# Mutating a minibinder against a SET domain lysine methyltransferase

The starting design is a helical minibinder of 94 residues, set against a SET domain-containing protein-lysine N-methyltransferase (the target sequence may be one domain of the protein). All structures and binding effects here are computational predictions, with no experimental measurements behind them.

Target sequence: MTTLSNKYLKHTWAHPKLTVSQSPISGKGVFAAKNLRKGEILMIWGGKIIPVNKYLSGKYRDETLVQIDENHYLGLTTRDKSDSIDEFLNHSCNPNSWLIDGVTLEARRNINKGEEITLDSVTWDSDENWPYTEDGKCRCGSNNCRKILSPNDYMRADLQKKYAGHFSPYIESKIKNLKKKA

Starting binder sequence: DDEVEKVIDAAYKLAKKDKELARLAMIRFVQAAEFGIDDDDVEAMATVFRHAPKAKELLEQFDEALESGDEDDFKAFLKDAKAFAKEHAGDDDD

Folding the sequences together gives this model.
């Protein structure tokens, strides 16, 4: 009935050259099983549309949730027992992938077989209450690592420039509102 | 499989010209795969994506079939996609 539900896949799609394996960054990760080209679509996130005002801790699979607009999350509930590959996608401060809309992940550069697919959380996650790493410290290992990940990182001008056009629409609107008030 | 790679490659090339259309084409392919499609269907869809501006009416038919969830409408779409693919089979050199 709603046009919002027709915009989104029921399940995340992932490029068949991606695989899940143990990650030196954290837990499991997503890896390239074969070479991938710059600009190639890697994932299209899917799930159920969940009103923000109906969110309850313990009812949803928090690692699968992304805020798609002011009033809605996209993701999975605890009743959804199948793994979704996007829940294993790890953060890096020097990622090889980024968003081209609220749910579509593309290769930011050529990706060699065996590389872990990573995304900078600043582009999709600004929730102050969202769990990060256990101590808030980033262990991505990149030379430009921010060391501490913050839900407010989207406010940093250097990251806004680095990821121009590649923030989720929700975070993009927060950046625009910040600039109007400044 | 090789046929799926053809669809992905077609979408990749389309994205060089029109990123939004390429994303939509990939979403439609993924939705069609959830209905169950064979290798001939996948290859036909790759051809449709390679000629997406010319296939606008066919993509609209696809949208309508997916919204209805009617198996007969979806089978009609697949049949028309295969006919389109045969008509454009020699056009893939670029």
């Amino acid at each position: 009935m709603t046009t919002l539900s027709n915009k989104y896949l029921k399940h995340t799609w992932a490029h068949p050259k991606l695989t899940v394996s143990q990650s030196p960054i954290s837990g499991k990760g997503v890896f390239a099983a074969k070479n991938l080209r710059k600009g190639e679509i890697l994932m299209i996130w899917g799930g159920k549309i969940i009103p923000v005002n109906k969110y309850l801790s313990g009812k949803y699979r928090d690692e699968t949730l992304v805020q798609i607009d002011e009033n809605h999350y996209l993701g999975l509930t605890t009743r959804d027992k199948s793994d979704s590959i996007d829940e294993f996608l790890n953060h890096s401060c020097n990622p090889n992938s980024w968003l081209i809309d609220g749910v579509t992940l593309e290769a930011r550069r050529n990706i060699n077989k065996g590389e872990e697919i990573t995304l900078d959380s600043v582009t999709w996650d600004s929730d102050e209450n969202w769990p990060y790493t256990e101590d808030g410290k980033c262990r991505c290992g990149s030379n430009n690592c921010r060391k501490i990940l913050s839900p407010n990182d989207y406010m940093r001008a250097d990251l806004q420039k680095k990821y121009a056009g590649h923030f989720s629409p929700y975070i993009e609107s927060k950046i625009k509102n910040l600039k109007k008030k400044a | 499989d090789d046929e799926v790679e053809k669809v992905i490659d077609a979408a990749y090339k389309l994205a060089k010209k029109d990123k939004e259309l390429a994303r939509l084409a990939m979403i439609r392919f993924v939705q069609a795969a959830e209905f169950g499609i064979d290798d001939d269907d996948v290859e036909a869809m790759a051809t449709v994506f390679r000629h997406a501006p010319k296939a606008k009416e066919l993509l609209e038919q696809f949208d309508e079939a997916l919204e209805s969830g009617d198996e007969d409408d979806f089978k009609a779409f697949l049949k028309d996609a295969k006919a389109f693919a045969k008509e454009h089979a020699g056009d893939d050199d670029d």

The binder rests on a site made largely of loops. From its helix 1, Ile8 packs against target Trp13, His15 and Pro16, and Asp9 forms a salt bridge with target Arg37. Binder Tyr12 lies along target Arg37, Gly39 and Glu40 and hydrogen-bonds to the Lys38 backbone. From helix 2, Lys19 pairs with target Glu106, while Met26, Ile27, Val30 and Gln31 cover a hydrophobic patch of target Leu9, Trp13, Ile41 and Ile44.

Each mutant is compared with the parent sequence, the best design up to that point. Mutations always refer to binder positions.

## 1. R23H + E67D

With R23H + E67D, predicted binding weakens sharply. In the parent, Arg23 on helix 2 only grazes target Ile41, and Glu67 on helix 4 grazes target Asn6. Both replacements are shorter, and the mutant cannot be placed with confidence. Such light contacts do not explain so large a loss.

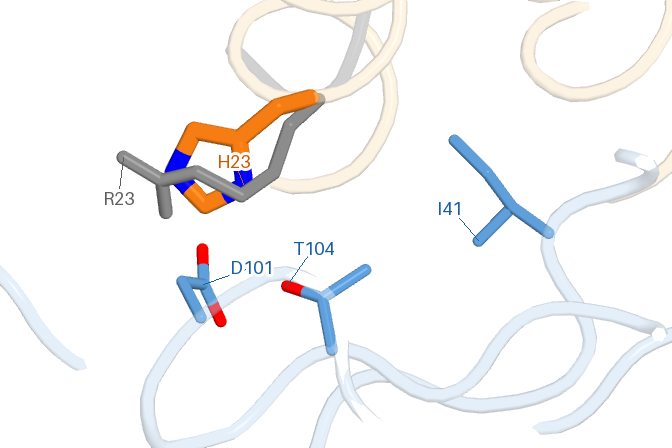
R23H overlaid on the parent's pose near target Ile41, Asp101 and Thr104, with the old side chain gray, the new one orange and target residues blue. Here and below, any dashes link polar atoms that lie close in one sampled model; the text follows the consensus of the predictions, so the two can differ.

## 2. E5T + A22V

After E5T + A22V, predicted affinity for the target is much lower. Binder Glu5 brushes target Lys17 in the parent, and Ala22 brushes target Ile41. No reliable pose emerges. Threonine and valine are both β-branched and less suited to helices, which may matter more than these faint contacts.

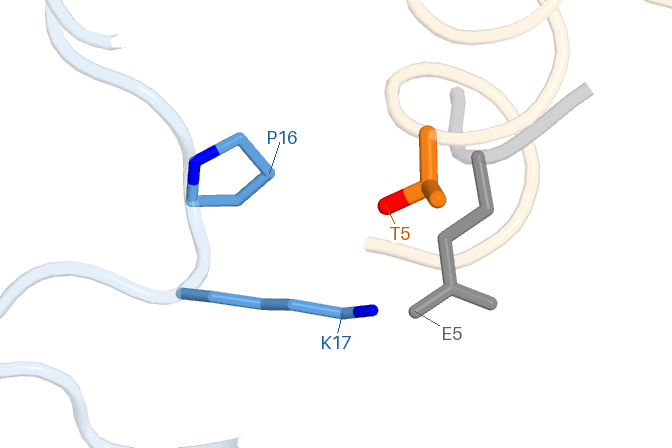
E5T overlaid on the parent's pose beside target Pro16 and Lys17.

## 3. D9E + Y12K + M26L + V30A

Engineered into the parent sequence, D9E + Y12K + M26L + V30A greatly loosens modelled binding. The mutations alter the salt bridge to target Arg37, the aromatic ring beside it, and the packing of binder Met26 and Val30 against target Trp13. Lysine next to Arg37 could be repelled, but the pose is uncertain and no single mutation can be blamed.

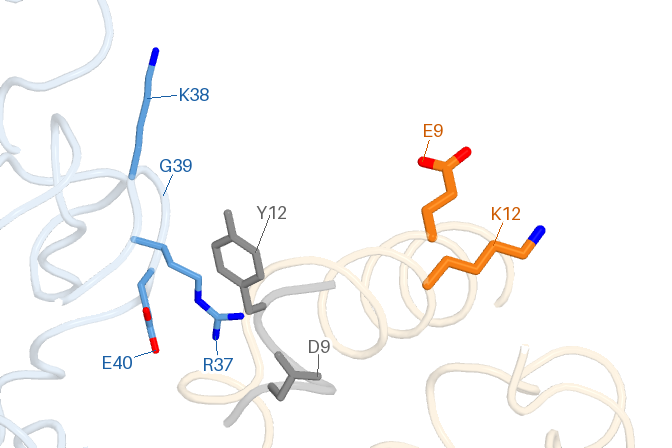
Y12K and D9E overlaid on the parent's pose, with target Arg37, Lys38, Gly39 and Glu40.

## 4. I8V + E34F + E64D + A83E

I8V + E34F + E64D + A83E, when placed in the parent sequence, shifts predicted binding very unfavorably, leaving no dependable pose. Valine trims the side chain packed on target Trp13, His15 and Pro16. Phenylalanine replaces an acid at the end of helix 2 that skims target His11. Binder positions 64 and 83 have no steady target contact in the parent, and the four effects cannot be separated.

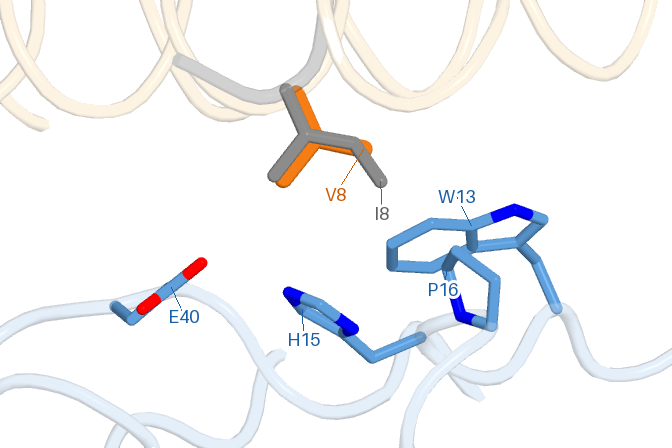
I8V among target Trp13, His15, Pro16 and Glu40.

## 5. D9E + E67A

Per the model, D9E + E67A severely impairs recognition of the target, and the binder's placement becomes uncertain. Glutamate keeps the charge of binder Asp9 but is a carbon longer, so it may fit target Arg37 less well. Alanine removes the acid that lightly touches target Asn6. Either could be responsible.

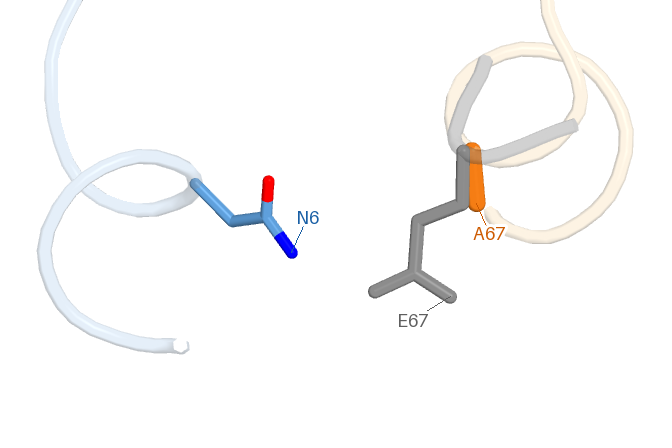
E67A overlaid on the parent's pose next to target Asn6.

## 6. K19H + V30S

Given K19H + V30S, the model expects greatly diminished binding and finds no convincing pose. Histidine is shorter than binder Lys19 and mostly neutral, so it would be a poor salt-bridge partner for target Glu106. Serine puts a hydroxyl where Val30 meets target Leu9 and Trp13, a plausible second cost.

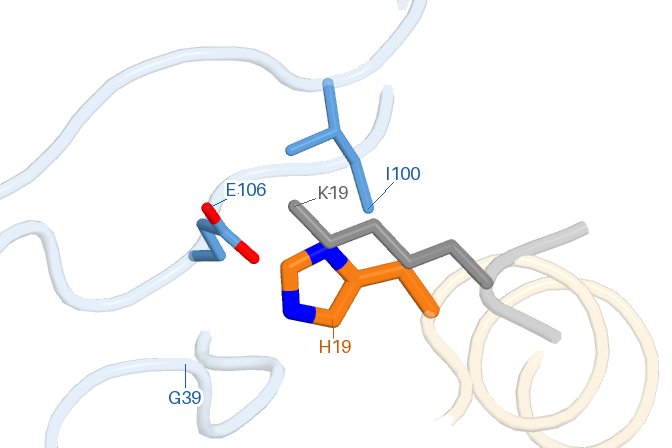
K19H overlaid on the parent's pose near target Gly39, Ile100 and Glu106.

## 7. I8L + Y12V + A22I + R23L

With I8L + Y12V + A22I + R23L, predicted binding weakens drastically. Leucine reshapes the contact with target Trp13, His15 and Pro16, and valine lacks the reach of binder Tyr12 along the target's Arg37 loop. Positions 22 and 23, which skim target Ile41 in the parent, both become branched and hydrophobic. Without a trustworthy pose, the loss of the tyrosine is only a suspect.

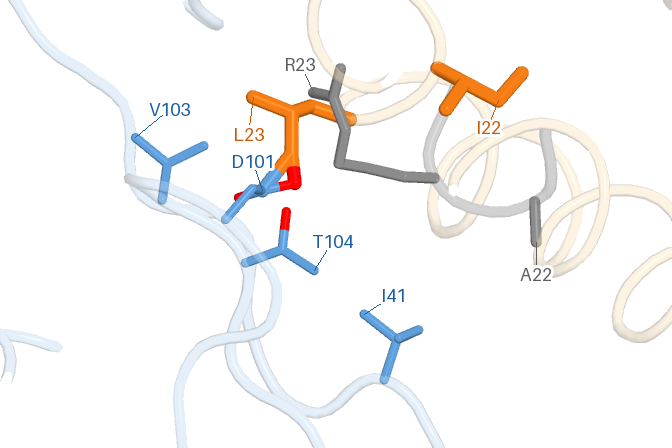
R23L and A22I near target Ile41, Asp101, Val103 and Thr104.

## 8. I27L + P53D

After I27L + P53D, predicted affinity for the target is higher. Binder Ile27 packs on target Ile44, whereas Leu27 packs on target Leu9, and binder Gln31 gains a hydrogen bond to the backbone of target Asn6. Leucine's different branching may let helix 2 settle better against the hydrophobic patch. Position 53 on helix 4 has no steady target contact either way, though an indirect effect is possible. Both mutations enter the parent sequence.

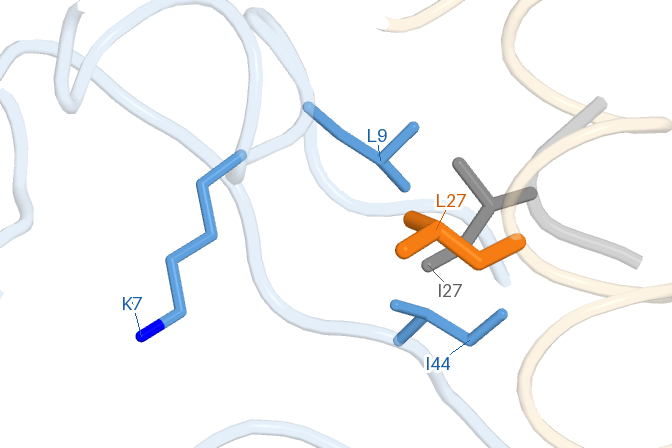
I27L with target Lys7, Leu9 and Ile44.

## 9. Y12D + E67T

Engineered into the new parent sequence, Y12D + E67T markedly loosens predicted binding, and no firm pose remains. Aspartate removes the binder's ring from the Arg37 loop and brings negative charge near target Glu40. Binder Glu67 in this parent packs on and hydrogen-bonds to target Thr2, while its backbone bonds to target Asn6. Threonine may be too short to reach Thr2.

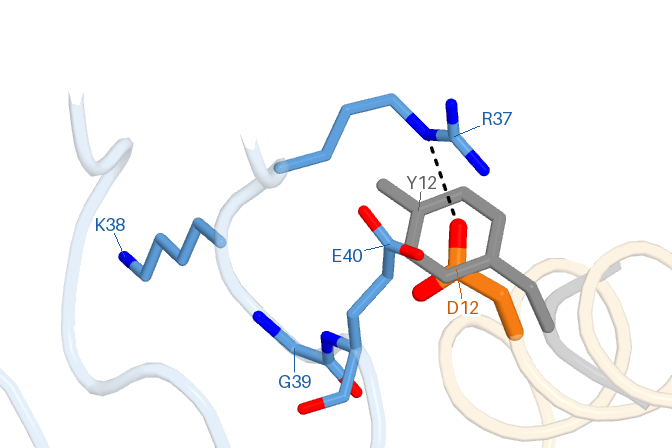
Y12D beside target Arg37, Lys38, Gly39 and Glu40.

## 10. E34Q + S68K

E34Q + S68K, when placed in the parent sequence, shifts modelled binding unfavorably. Binder Glu34 lightly touches target Leu9, Lys10 and His11, whereas Gln34 hydrogen-bonds to the His11 backbone. Lys68 gives up the faint contact of Ser68 with target Asn6, and binder Ile8 gains packing on target Glu40. The contacts do not explain the decline. Losing an acid and adding a base near the target's lysines might.

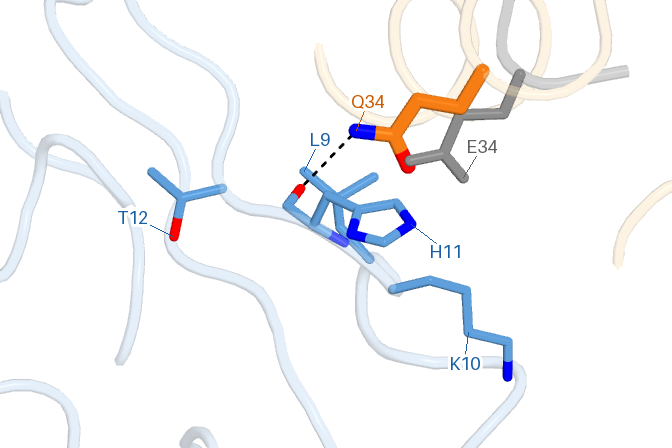
E34Q alongside target Leu9, Lys10, His11 and Thr12.

## 11. V30T + E34D

Per the model, V30T + E34D strongly impairs recognition of the target. Binder Thr30 still packs on target Leu9 and Trp13, but brings a hydroxyl to that nonpolar surface. The shorter Asp34 brushes target Leu9 and Lys10 and no longer reaches His11. Binder Glu67 also stops packing on target Thr2. Poorly satisfied polarity and reduced reach could both contribute.

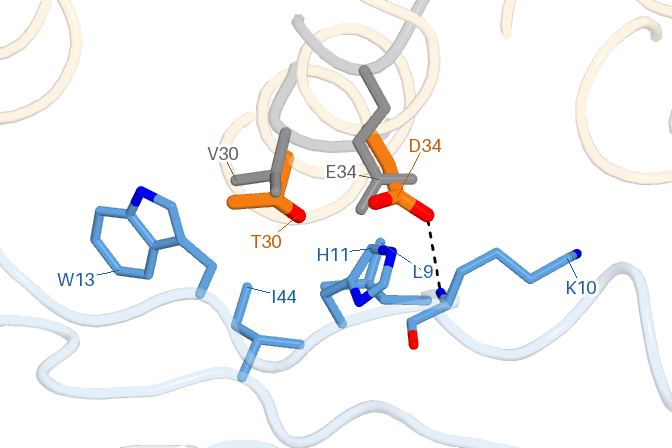
V30T and E34D with target Leu9, Lys10, His11, Trp13 and Ile44.

## 12. I8V + A33L

Given I8V + A33L, the model expects improved binding. Binder Val8 keeps target Trp13 and His15 but lets go of Pro16, which binder Val4 and Glu5 now pack against. Leu33 on helix 2 just reaches target Trp13, where alanine had no steady contact. The smaller valine may let the start of helix 1 move closer, although neither mutation is tested alone. Its success here suggests that I8V is not by itself the problem in mutant 4. Both mutations are carried forward.

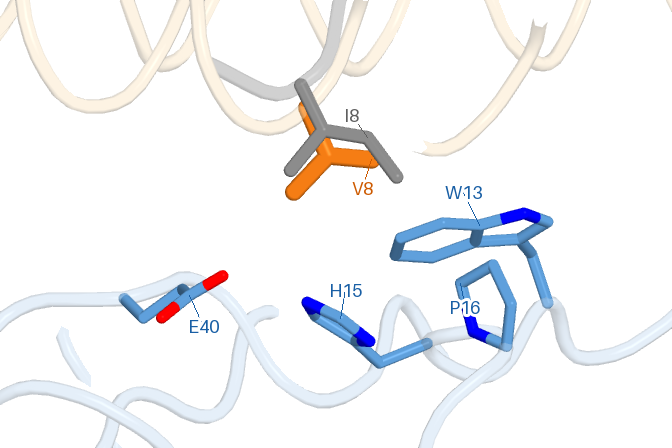
I8V against target Trp13, His15, Pro16 and Glu40.

## 13. D9I + V30T

With D9I + V30T, predicted binding weakens steeply and the pose becomes unreliable. Isoleucine cannot replace the salt bridge from binder Asp9 to target Arg37. Threonine again puts a polar group by target Leu9 and Trp13, as in mutant 11.

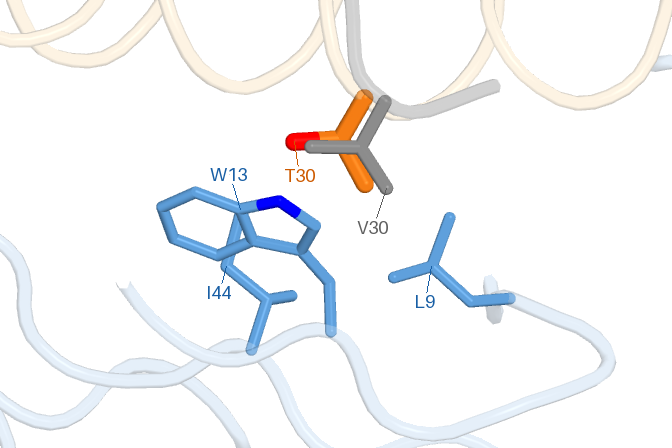
V30T overlaid on the parent's pose near target Leu9, Trp13 and Ile44.

## 14. E5R + M26K

After E5R + M26K, predicted affinity is far lower, with no credible placement of the binder. In the parent, Glu5 packs on target Pro16, and Met26 on target Trp13 and Ile41. Lysine would push a charge into that hydrophobic patch, and arginine reverses the charge near target Lys17. Both are plausible penalties.

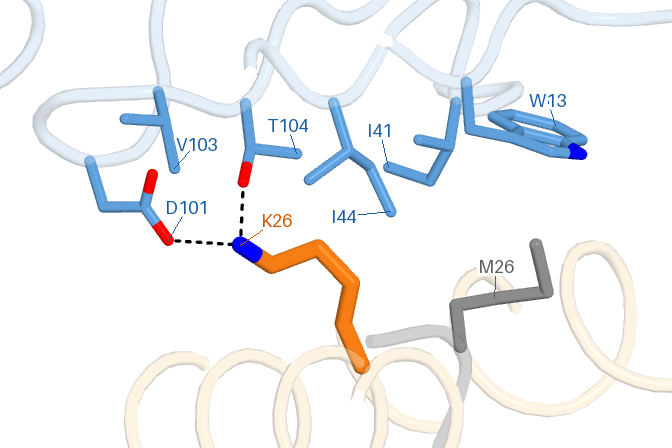
M26K amid target Trp13, Ile41, Ile44, Asp101, Val103 and Thr104.

## 15. Y12E + E34K

Engineered into the parent sequence, Y12E + E34K loosens modelled binding dramatically, leaving the pose unresolved. Glutamate lacks the flat ring that binder Tyr12 lays along the Arg37 loop. Binder Glu34 now packs on target Leu9 and Lys10 and hydrogen-bonds to the backbone of Lys10 and His11. Lysine's side chain cannot accept hydrogen bonds and may be repelled by target Lys10.

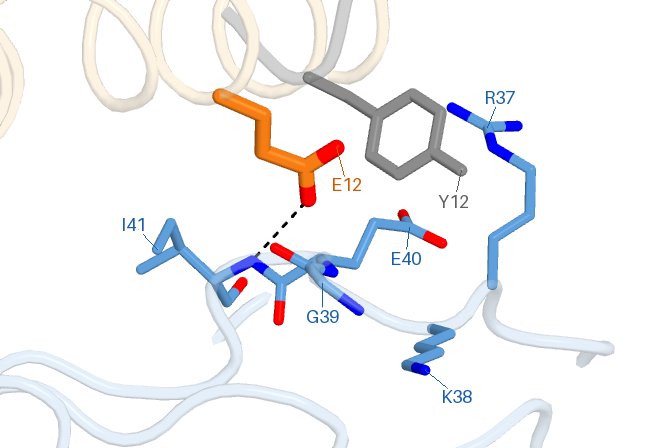
Y12E near target Arg37, Lys38, Gly39, Glu40 and Ile41.

## 16. D9F + Y12E + R28Y + A65Q

D9F + Y12E + R28Y + A65Q, when placed in the parent sequence, shifts predicted binding heavily for the worse. The binder gives up both the acid and the tyrosine that hold target Arg37, and no secure pose is found. A ring at position 9 and an acid at 12 do not appear to substitute for the original arrangement. Binder Arg28 and Ala65 have no steady target contact in the parent.

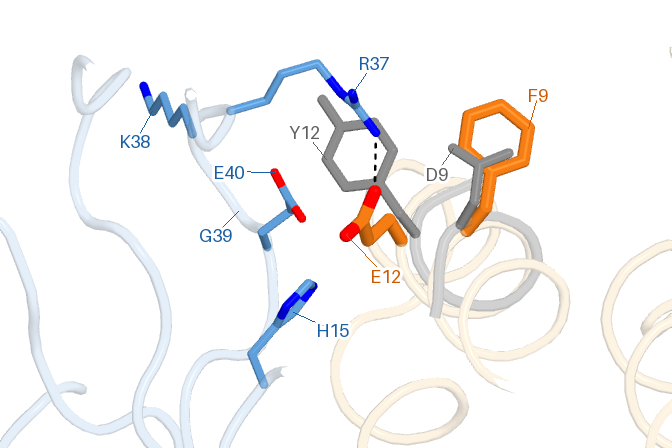
Y12E and D9F with target His15, Arg37, Lys38, Gly39 and Glu40.

## 17. A22Y + V30G + A52I + A83E

Per the model, A22Y + V30G + A52I + A83E enhances recognition of the target. Binder Ala22 has no steady target contact in the parent, but Tyr22 packs on target Glu40 and Ile41 and hydrogen-bonds to the Ile41 backbone. Gly30 gives up valine's packing on target Leu9 and Trp13, only grazing Leu9, and binder Lys19 stops packing on target Ile100. Positions 52 and 83 still make no steady contact. The tyrosine's reach is the likeliest source of the gain, though it is not isolated, and glycine may be merely tolerated. All four mutations are kept.

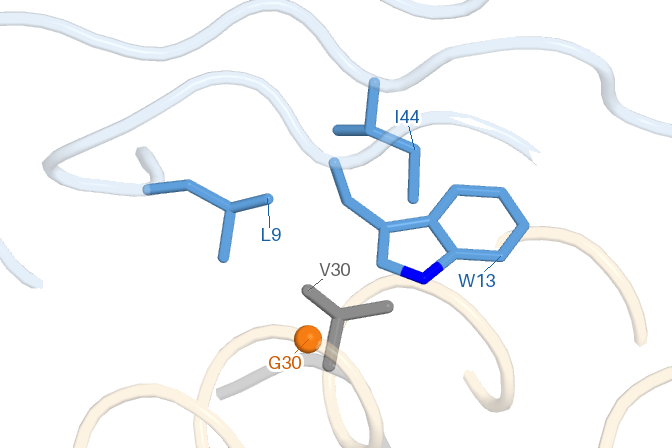
V30G facing target Leu9, Trp13 and Ile44.

## Final design

Mutant 17 is the best design overall, carrying I8V + A22Y + I27L + V30G + A33L + A52I + P53D + A83E. Its predicted binding is far better than that of the starting design, and its interface is modelled with confidence.

Final binder sequence: DDEVEKVVDAAYKLAKKDKELYRLAMLRFGQALEFGIDDDDVEAMATVFRHIDKAKELLEQFDEALESGDEDDFKAFLKDAKEFAKEHAGDDDD

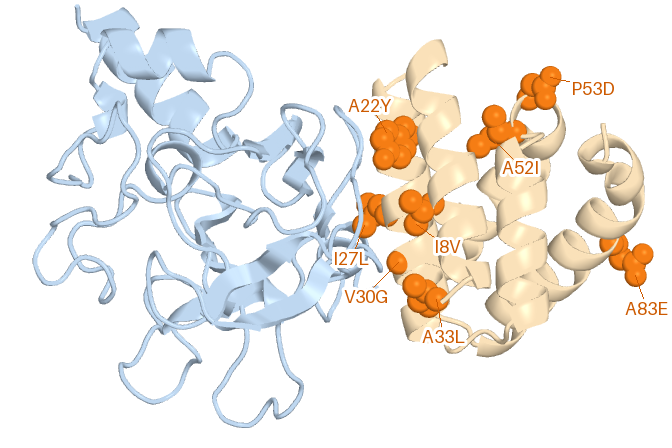
The final complex, with the target pale blue, the binder pale orange and side chains that differ from the start as orange spheres.

## What the target wants from a binder

On helix 1, the predictions favor Asp9 paired with target Arg37, despite the like charge of target Glu40 nearby, and Tyr12 along the same loop. Every mutant replacing either fares much worse, though always with other mutations present. A compact hydrophobic residue at binder position 8 suits target Trp13 and His15, with binder Val4 and Glu5 covering target Pro16.

On helix 2, they favor nonpolar Met26 and Leu27 against target Trp13, Ile41 and Leu9, and a long aromatic hydrogen bonder, Tyr22, at target Glu40 and Ile41. Binder Lys19 and Arg23 supply positive charges for target Glu106 and Asp101. Binder Gln31 and Glu34 bond to the target backbone at Asn6, Lys10 and His11, and the backbone of binder Leu66 also holds Asn6.

The predictions argue against charge at binder position 26, hydroxyls at 30, valine or isoleucine at 22, and anything but glutamate among the residues tried at 34. Position 30 can be as small as glycine, at least in the final combination. Since every mutant carries several mutations, these preferences remain inferences.